User: The target is a bacterial YbjN domain-containing protein: MTTAGQDYNRLSHPVDLVEQIACVQDWTFERSSEDELTVSVAGEWCDYHISFNWRDDLESLHMACAFDFKVPRNRIPEIYRLLVLINEQLWLGHFDIWSSEGLLLYRQGLMLNGAEPTAKQCEALLQAAIDTCERYYQAFQFVVWAGKRAEDALASTIFETEGQA
The starting minibinder is: MLVKKKAIFKVLSVLQEEGIDIESLSPEAQELLRIAISQALKIGKYVDIDEFKEELDKAAEKYPDPKLKELIDKLFELLSQ

Predicted starting complex, target first:
């Protein structure tokens, strides 16, 4: 029985679809509940841990990829500048910081509102996280560890990415 | 010896988790460390760890700080794993 904004009788749970994709791709994953899954993907710059959380009350699948380092307090203002510069280049999703913890993450979501999810939608979310994090990970590291200004860190990252032929 | 940048980033993260606190260094030592790291993380996918160590040793000589030397020693200990 379906009530407004709650349980829908779906053929596939969105988190089940993400798990199936992880299995096909031979990616390690950890499923902590029926609504929560974390996928681990080896990347060029680090291993990415991409978390998916389904919220029944919002009829939405939330995806977050948290980086595996903390931003020191004295670098947080420059990270704010870098976030603005990066996010204005993104069509969907955004990078965010939980400043009290220094935690950087890429976030995006999929709203269903009663619709059936598709594997292609879940694949698109995963691919967006991987591609976007790969493109910008070094810029964050340059600001945090190498002390670069946001503009310089981003310029260095764009040059290296475009130099790959 | 060339090492992937991925390995350098992982070691930096491990140092942070182990409480080897860059923020406990003097401001001068922090700045010199960042300069050395910036030189080592130039364009490309690889870092010459011999050159990286040389840059860090130069920084340690310019502003002697026992905590900086300890950080450098631990960094290359982890890189050798």
Where do they meet?

Model: The binder's first two helices and their adjoining loops cover target residues G43 to D47, D68 to R75, Y137 to G147, and E160. All structures and binding outcomes here are computed estimates, and none has been measured. Swaps always refer to the binder, and each variant is made from and compared with the best design so far.

User: What does L12K/Q16I do?

Model: It is expected to hurt badly. In helix 1, L12 rests on target W145, while Q16 hydrogen-bonds to the backbone of target K70. Lysine brings charge to a hydrophobic contact, and isoleucine's side chain cannot hydrogen-bond. These are only possible causes, since the variant has no reliable modelled pose.

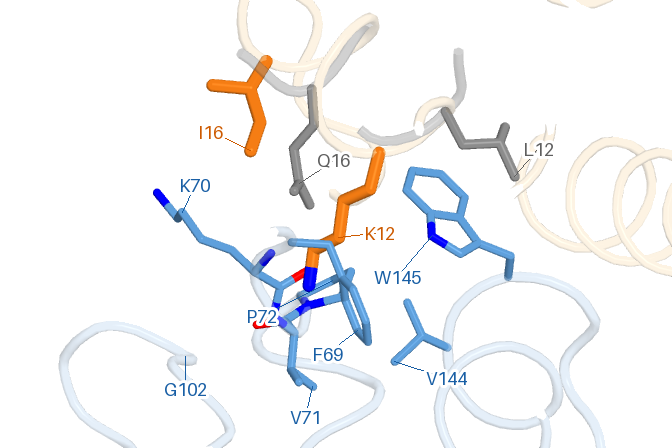
L12K/Q16I is overlaid on the earlier pose near target K70 and W145, with old side chains gray, new ones orange and target residues blue. Dashes in these pictures mark polar contacts in a single prediction; the text follows the consensus of the predictions, so the two can differ.

User: And F9H/Q16V?

Model: The calculation strongly disfavors it. F9, also in helix 1, sits among target W45, Y137, Q138 and Q141. Histidine offers a smaller, more polar ring, and valine lacks Q16's amide. The binder's placement becomes uncertain.

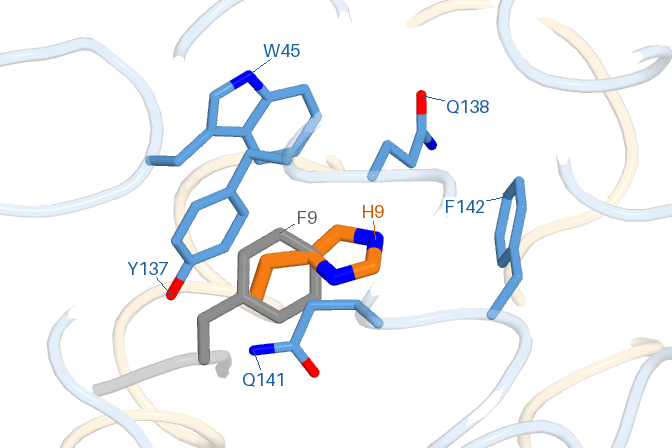
F9H is shown with target W45, Y137, Q138 and Q141.

User: What about K6E/G44N?

Model: This is expected to hurt. K6, in helix 1, forms a salt bridge with target D47, bonds to the G43 backbone and lies along E44, W45 and C46. Glutamate keeps only W45, plausibly repelled by the acidic neighbors. Binder loop residue 44 loses its backbone bond to target E160. Binder F9 gains target W145 but leaves Y137 and Q138, and binder K5 loses its bond to Q138.

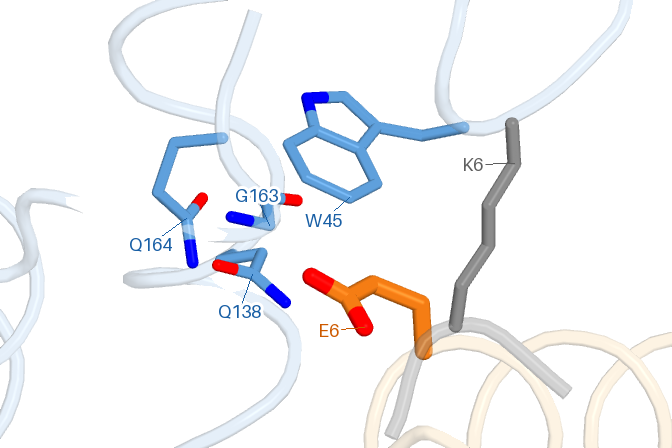
K6E is shown near target W45 and Q138, with the old binder overlaid on the new pose.

User: How does L12M/Q16E fare?

Model: It is heavily disfavored, with no dependable pose. Methionine stays hydrophobic for target W145, and glutamate keeps glutamine's shape. However, glutamate cannot donate a side-chain hydrogen bond, which may matter at the target's K70 backbone.

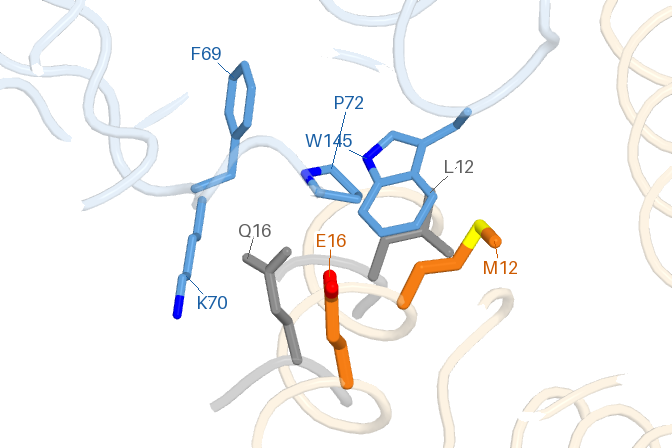
L12M/Q16E is shown with target K70 and W145.

User: What happens with F9H/L41M?

Model: Predicted binding suffers greatly, and the pose is unresolved. L41, in helix 2, leans on target F142, and methionine is a more flexible substitute. Histidine at 9 recurs here, which casts suspicion on it without isolating it.

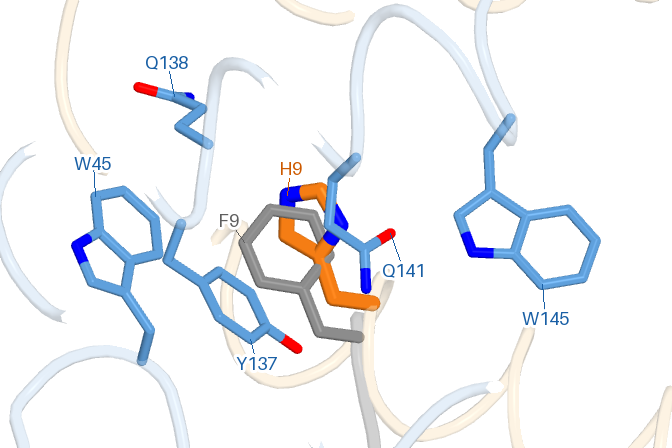
F9H is shown with target W45, Y137, Q141 and W145.

User: And K6N/Q16W?

Model: The calculation disfavors it by a wide margin and cannot place the binder reliably. Asparagine lacks the charge that pairs K6 with target D47, while tryptophan puts a bulky ring where Q16 meets the target backbone.

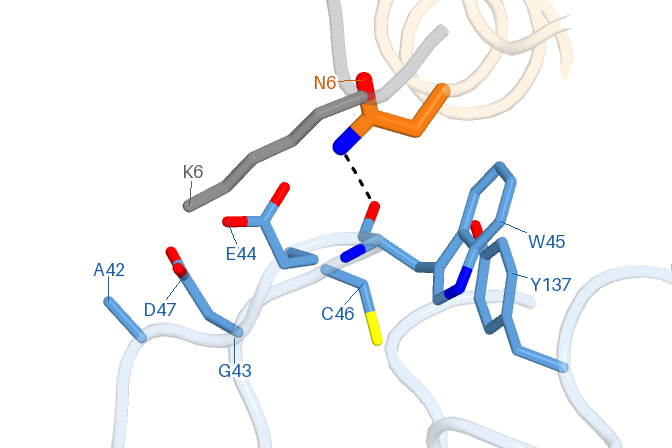
K6N is shown beside target G43 to D47.

User: What about F9A/I22T?

Model: This is expected to hurt severely. Alanine removes the ring nestled against target W45 and Y137. I22, in the loop after helix 1, touches target W145, and threonine is smaller and more polar. Lost hydrophobic contact could explain it, though no trustworthy pose emerges.

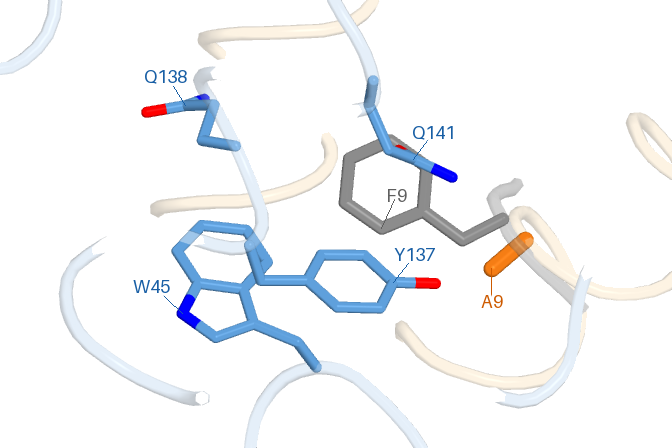
F9A is shown with target W45, Y137, Q138 and Q141.

User: And I22T/L41G?

Model: It is strongly disfavored, again without a clear pose. Besides making the contact with target W145 more polar, it removes the side chain facing target F142. Glycine may also loosen helix 2.

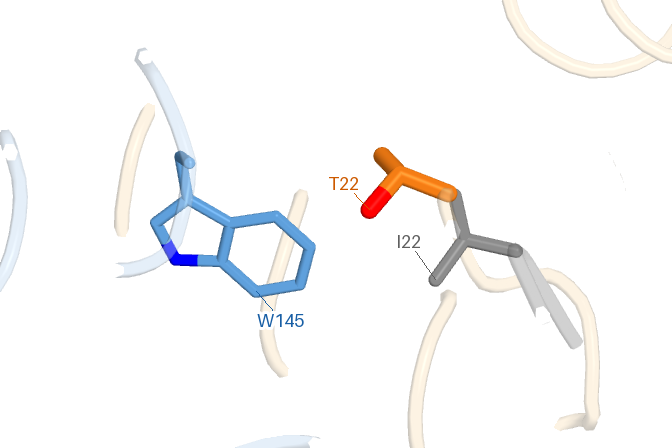
I22T is shown with target W145.

User: What does K6Y/E23Y do?

Model: A large loss is predicted. E23, in the loop after helix 1, touches target P72 and bonds to the R73 backbone. Tyrosines replace both that carboxylate and K6's positive charge with large neutral rings. The resulting pose is too uncertain to interpret.

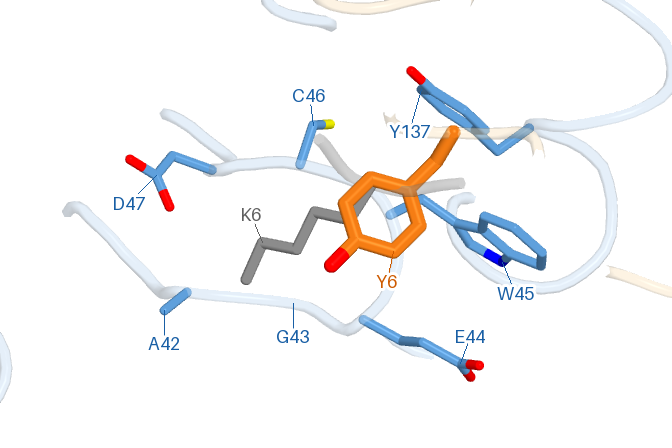
K6Y is shown beside target G43 to D47.

User: How about Q16D/R34I?

Model: It is expected to hurt substantially. R34, in helix 2, contacts target A146 and G147 and sits near the like-charged R75. Isoleucine removes that charge, but aspartate at 16 may be too short, and lacks a donor, for the target's K70 backbone. No credible pose separates the effects.

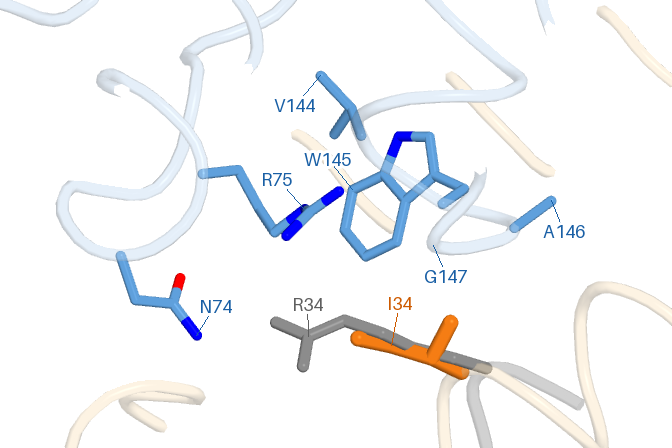
R34I is shown with target R75, A146 and G147.

User: And L12F/Q16W?

Model: The calculation strongly disfavors this pair. Aromatic rings can stack with tryptophan, but two larger side chains a helical turn apart may crowd target W145 and K70. The docking is too doubtful to confirm that.

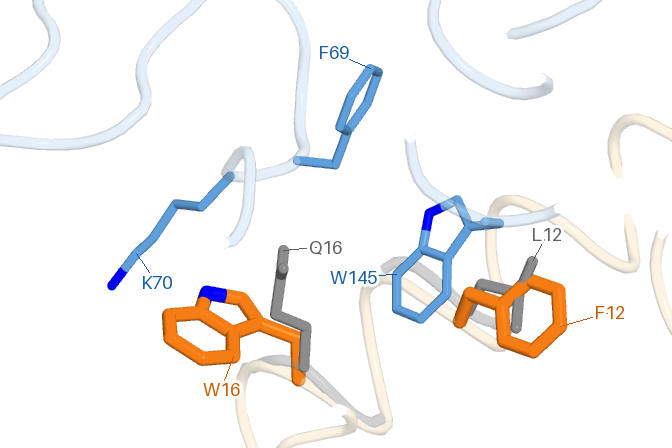
L12F/Q16W is overlaid on the earlier pose near target F69, K70 and W145.

User: What about Q16K/Q30M?

Model: This is expected to hurt a great deal, and the pose is unsettled. Lysine can donate hydrogen bonds but brings positive charge beside target K70. Methionine, in helix 2, gives up the amide that bonds Q30 to target N74.

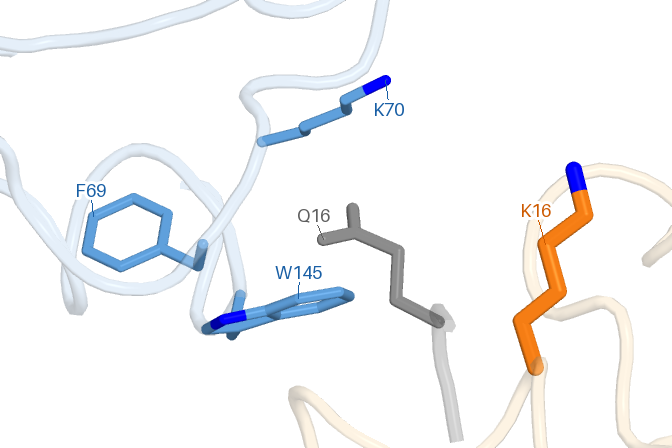
Q16K is shown with target F69, K70 and W145.

User: And F9Y/I22P?

Model: It is strongly favored and becomes the best design so far. Y9 keeps phenylalanine's contacts with target W45, Y137, Q138 and Q141 and adds a hydrogen bond to Q138, suiting a partly aromatic, partly polar patch. P22 still touches target W145 and may stiffen the loop. Either swap could account for the gain.

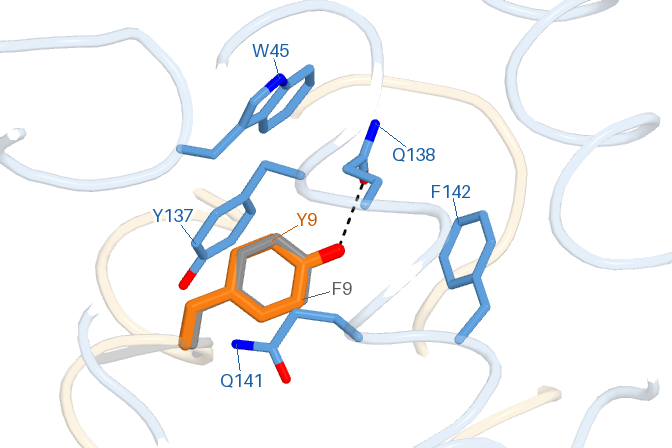
F9Y is shown with target W45, Y137, Q138 and Q141.

User: What does E23R/L33F do to that design?

Model: It is expected to hurt badly. E23 here bonds to the backbone of target R73 and N74, whereas arginine retains only the P72 contact, perhaps because that stretch prefers an acceptor. In helix 2, F33 meets target W145 more fully than the grazing leucine. Farther away, binder I43 loses target F159, and binder G44 loses its bond to target E160.

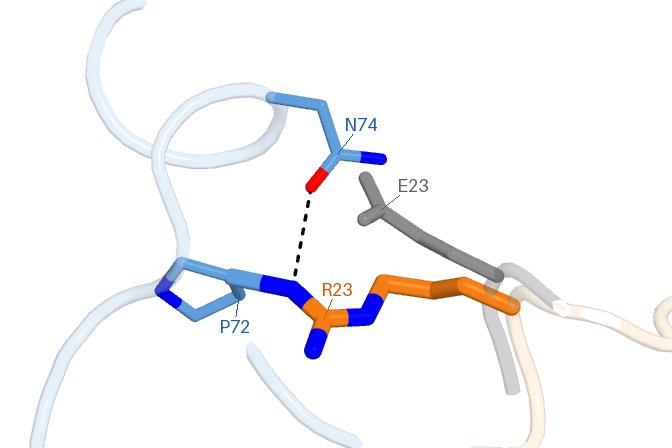
E23R is shown near target P72 and N74, with the old binder overlaid on the new pose.

User: How does I20L/E55A fare?

Model: The calculation favors it, and both swaps carry forward. Loop residue 20 goes from no stable contact to just brushing target W145. Position 55, in helix 3, has no lasting target contact either way, and binder I43 loses target F159. The contacts do not explain the gain.

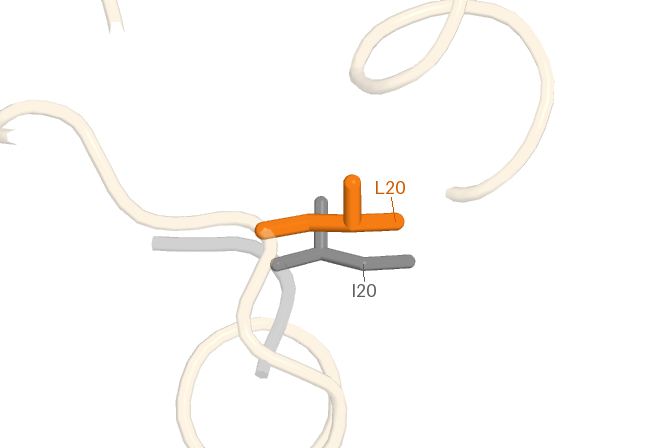
I20L is shown with no target residue close enough to be drawn.

User: And R34Q/I37V?

Model: This is expected to help, making it the best design so far. Q34 keeps target A146 and G147 while removing the positive charge near R75, probably easing repulsion. The smaller V37, also in helix 2, retains target W145 and A146. Binder L33 and L71 now settle against W145 too. Neither swap can be credited alone.

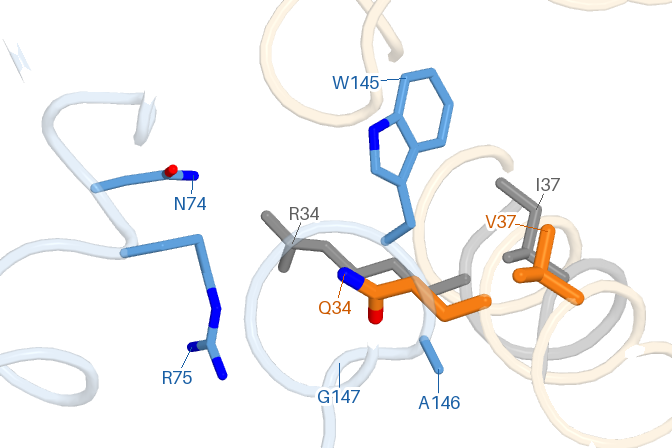
R34Q/I37V is shown with target R75, W145, A146 and G147.

User: What about E23D/V37I?

Model: The calculation is essentially neutral, so E23 and V37 stay. D23 keeps glutamate's contacts with target P72, R73 and N74 and adds a hydrogen bond to N74. I37 touches target W145 and A146 just as valine does. Both positions seem to tolerate these close substitutes, unless their effects cancel.

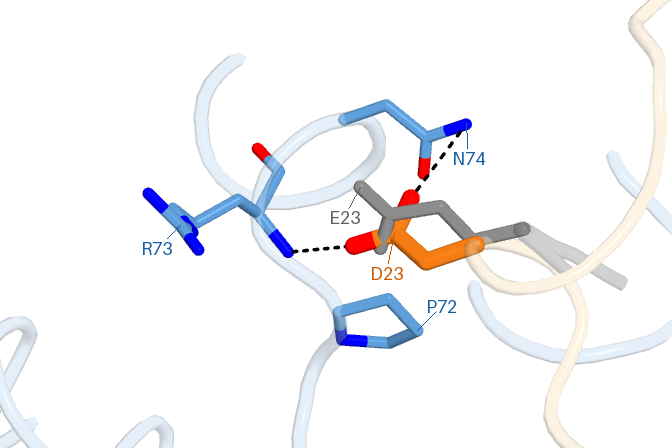
E23D is shown with target P72, R73 and N74.

User: Which design comes out best overall?

Model: The one carrying F9Y/I20L/I22P/R34Q/I37V/E55A, which is strongly favored over the start and has a confidently predicted interface. Its sequence is: MLVKKKAIYKVLSVLQEEGLDPESLSPEAQELLQIAVSQALKIGKYVDIDEFKEALDKAAEKYPDPKLKELIDKLFELLSQ

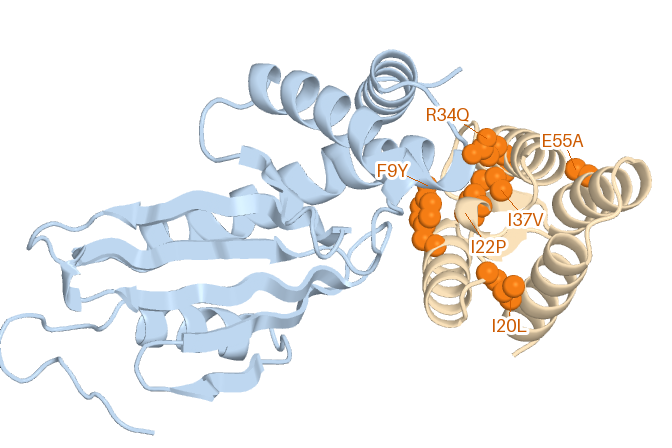
The final complex has the target in pale blue, the binder in pale orange and the changed side chains as orange spheres.

User: So what does this target want from a binder?

Model: The predictions favor a largely hydrophobic cradle for target W145, built from binder L12, L15, P22, L33, V37 and L71, with Q16 and D21 alongside. They also favor tyrosine at binder position 9, whose ring meets target W45 and Y137 and which hydrogen-bonds to Q138.

Around these, binder lysines 5, 6 and 45 pair with target E160, D47 and E44, respectively. Binder S13, Q16 and an acidic residue at 23 bond to the target backbone at D68, K70 and R73. Neutral glutamine at binder position 34 appears to suit the area near target R75.

The calculation disfavors variants that replace binder K6, L12, Q16 or L41, shrink the ring at 9, or put threonine at 22 or a bulky non-acidic residue at 23. Because all swaps come in pairs, these preferences for individual positions remain inferences.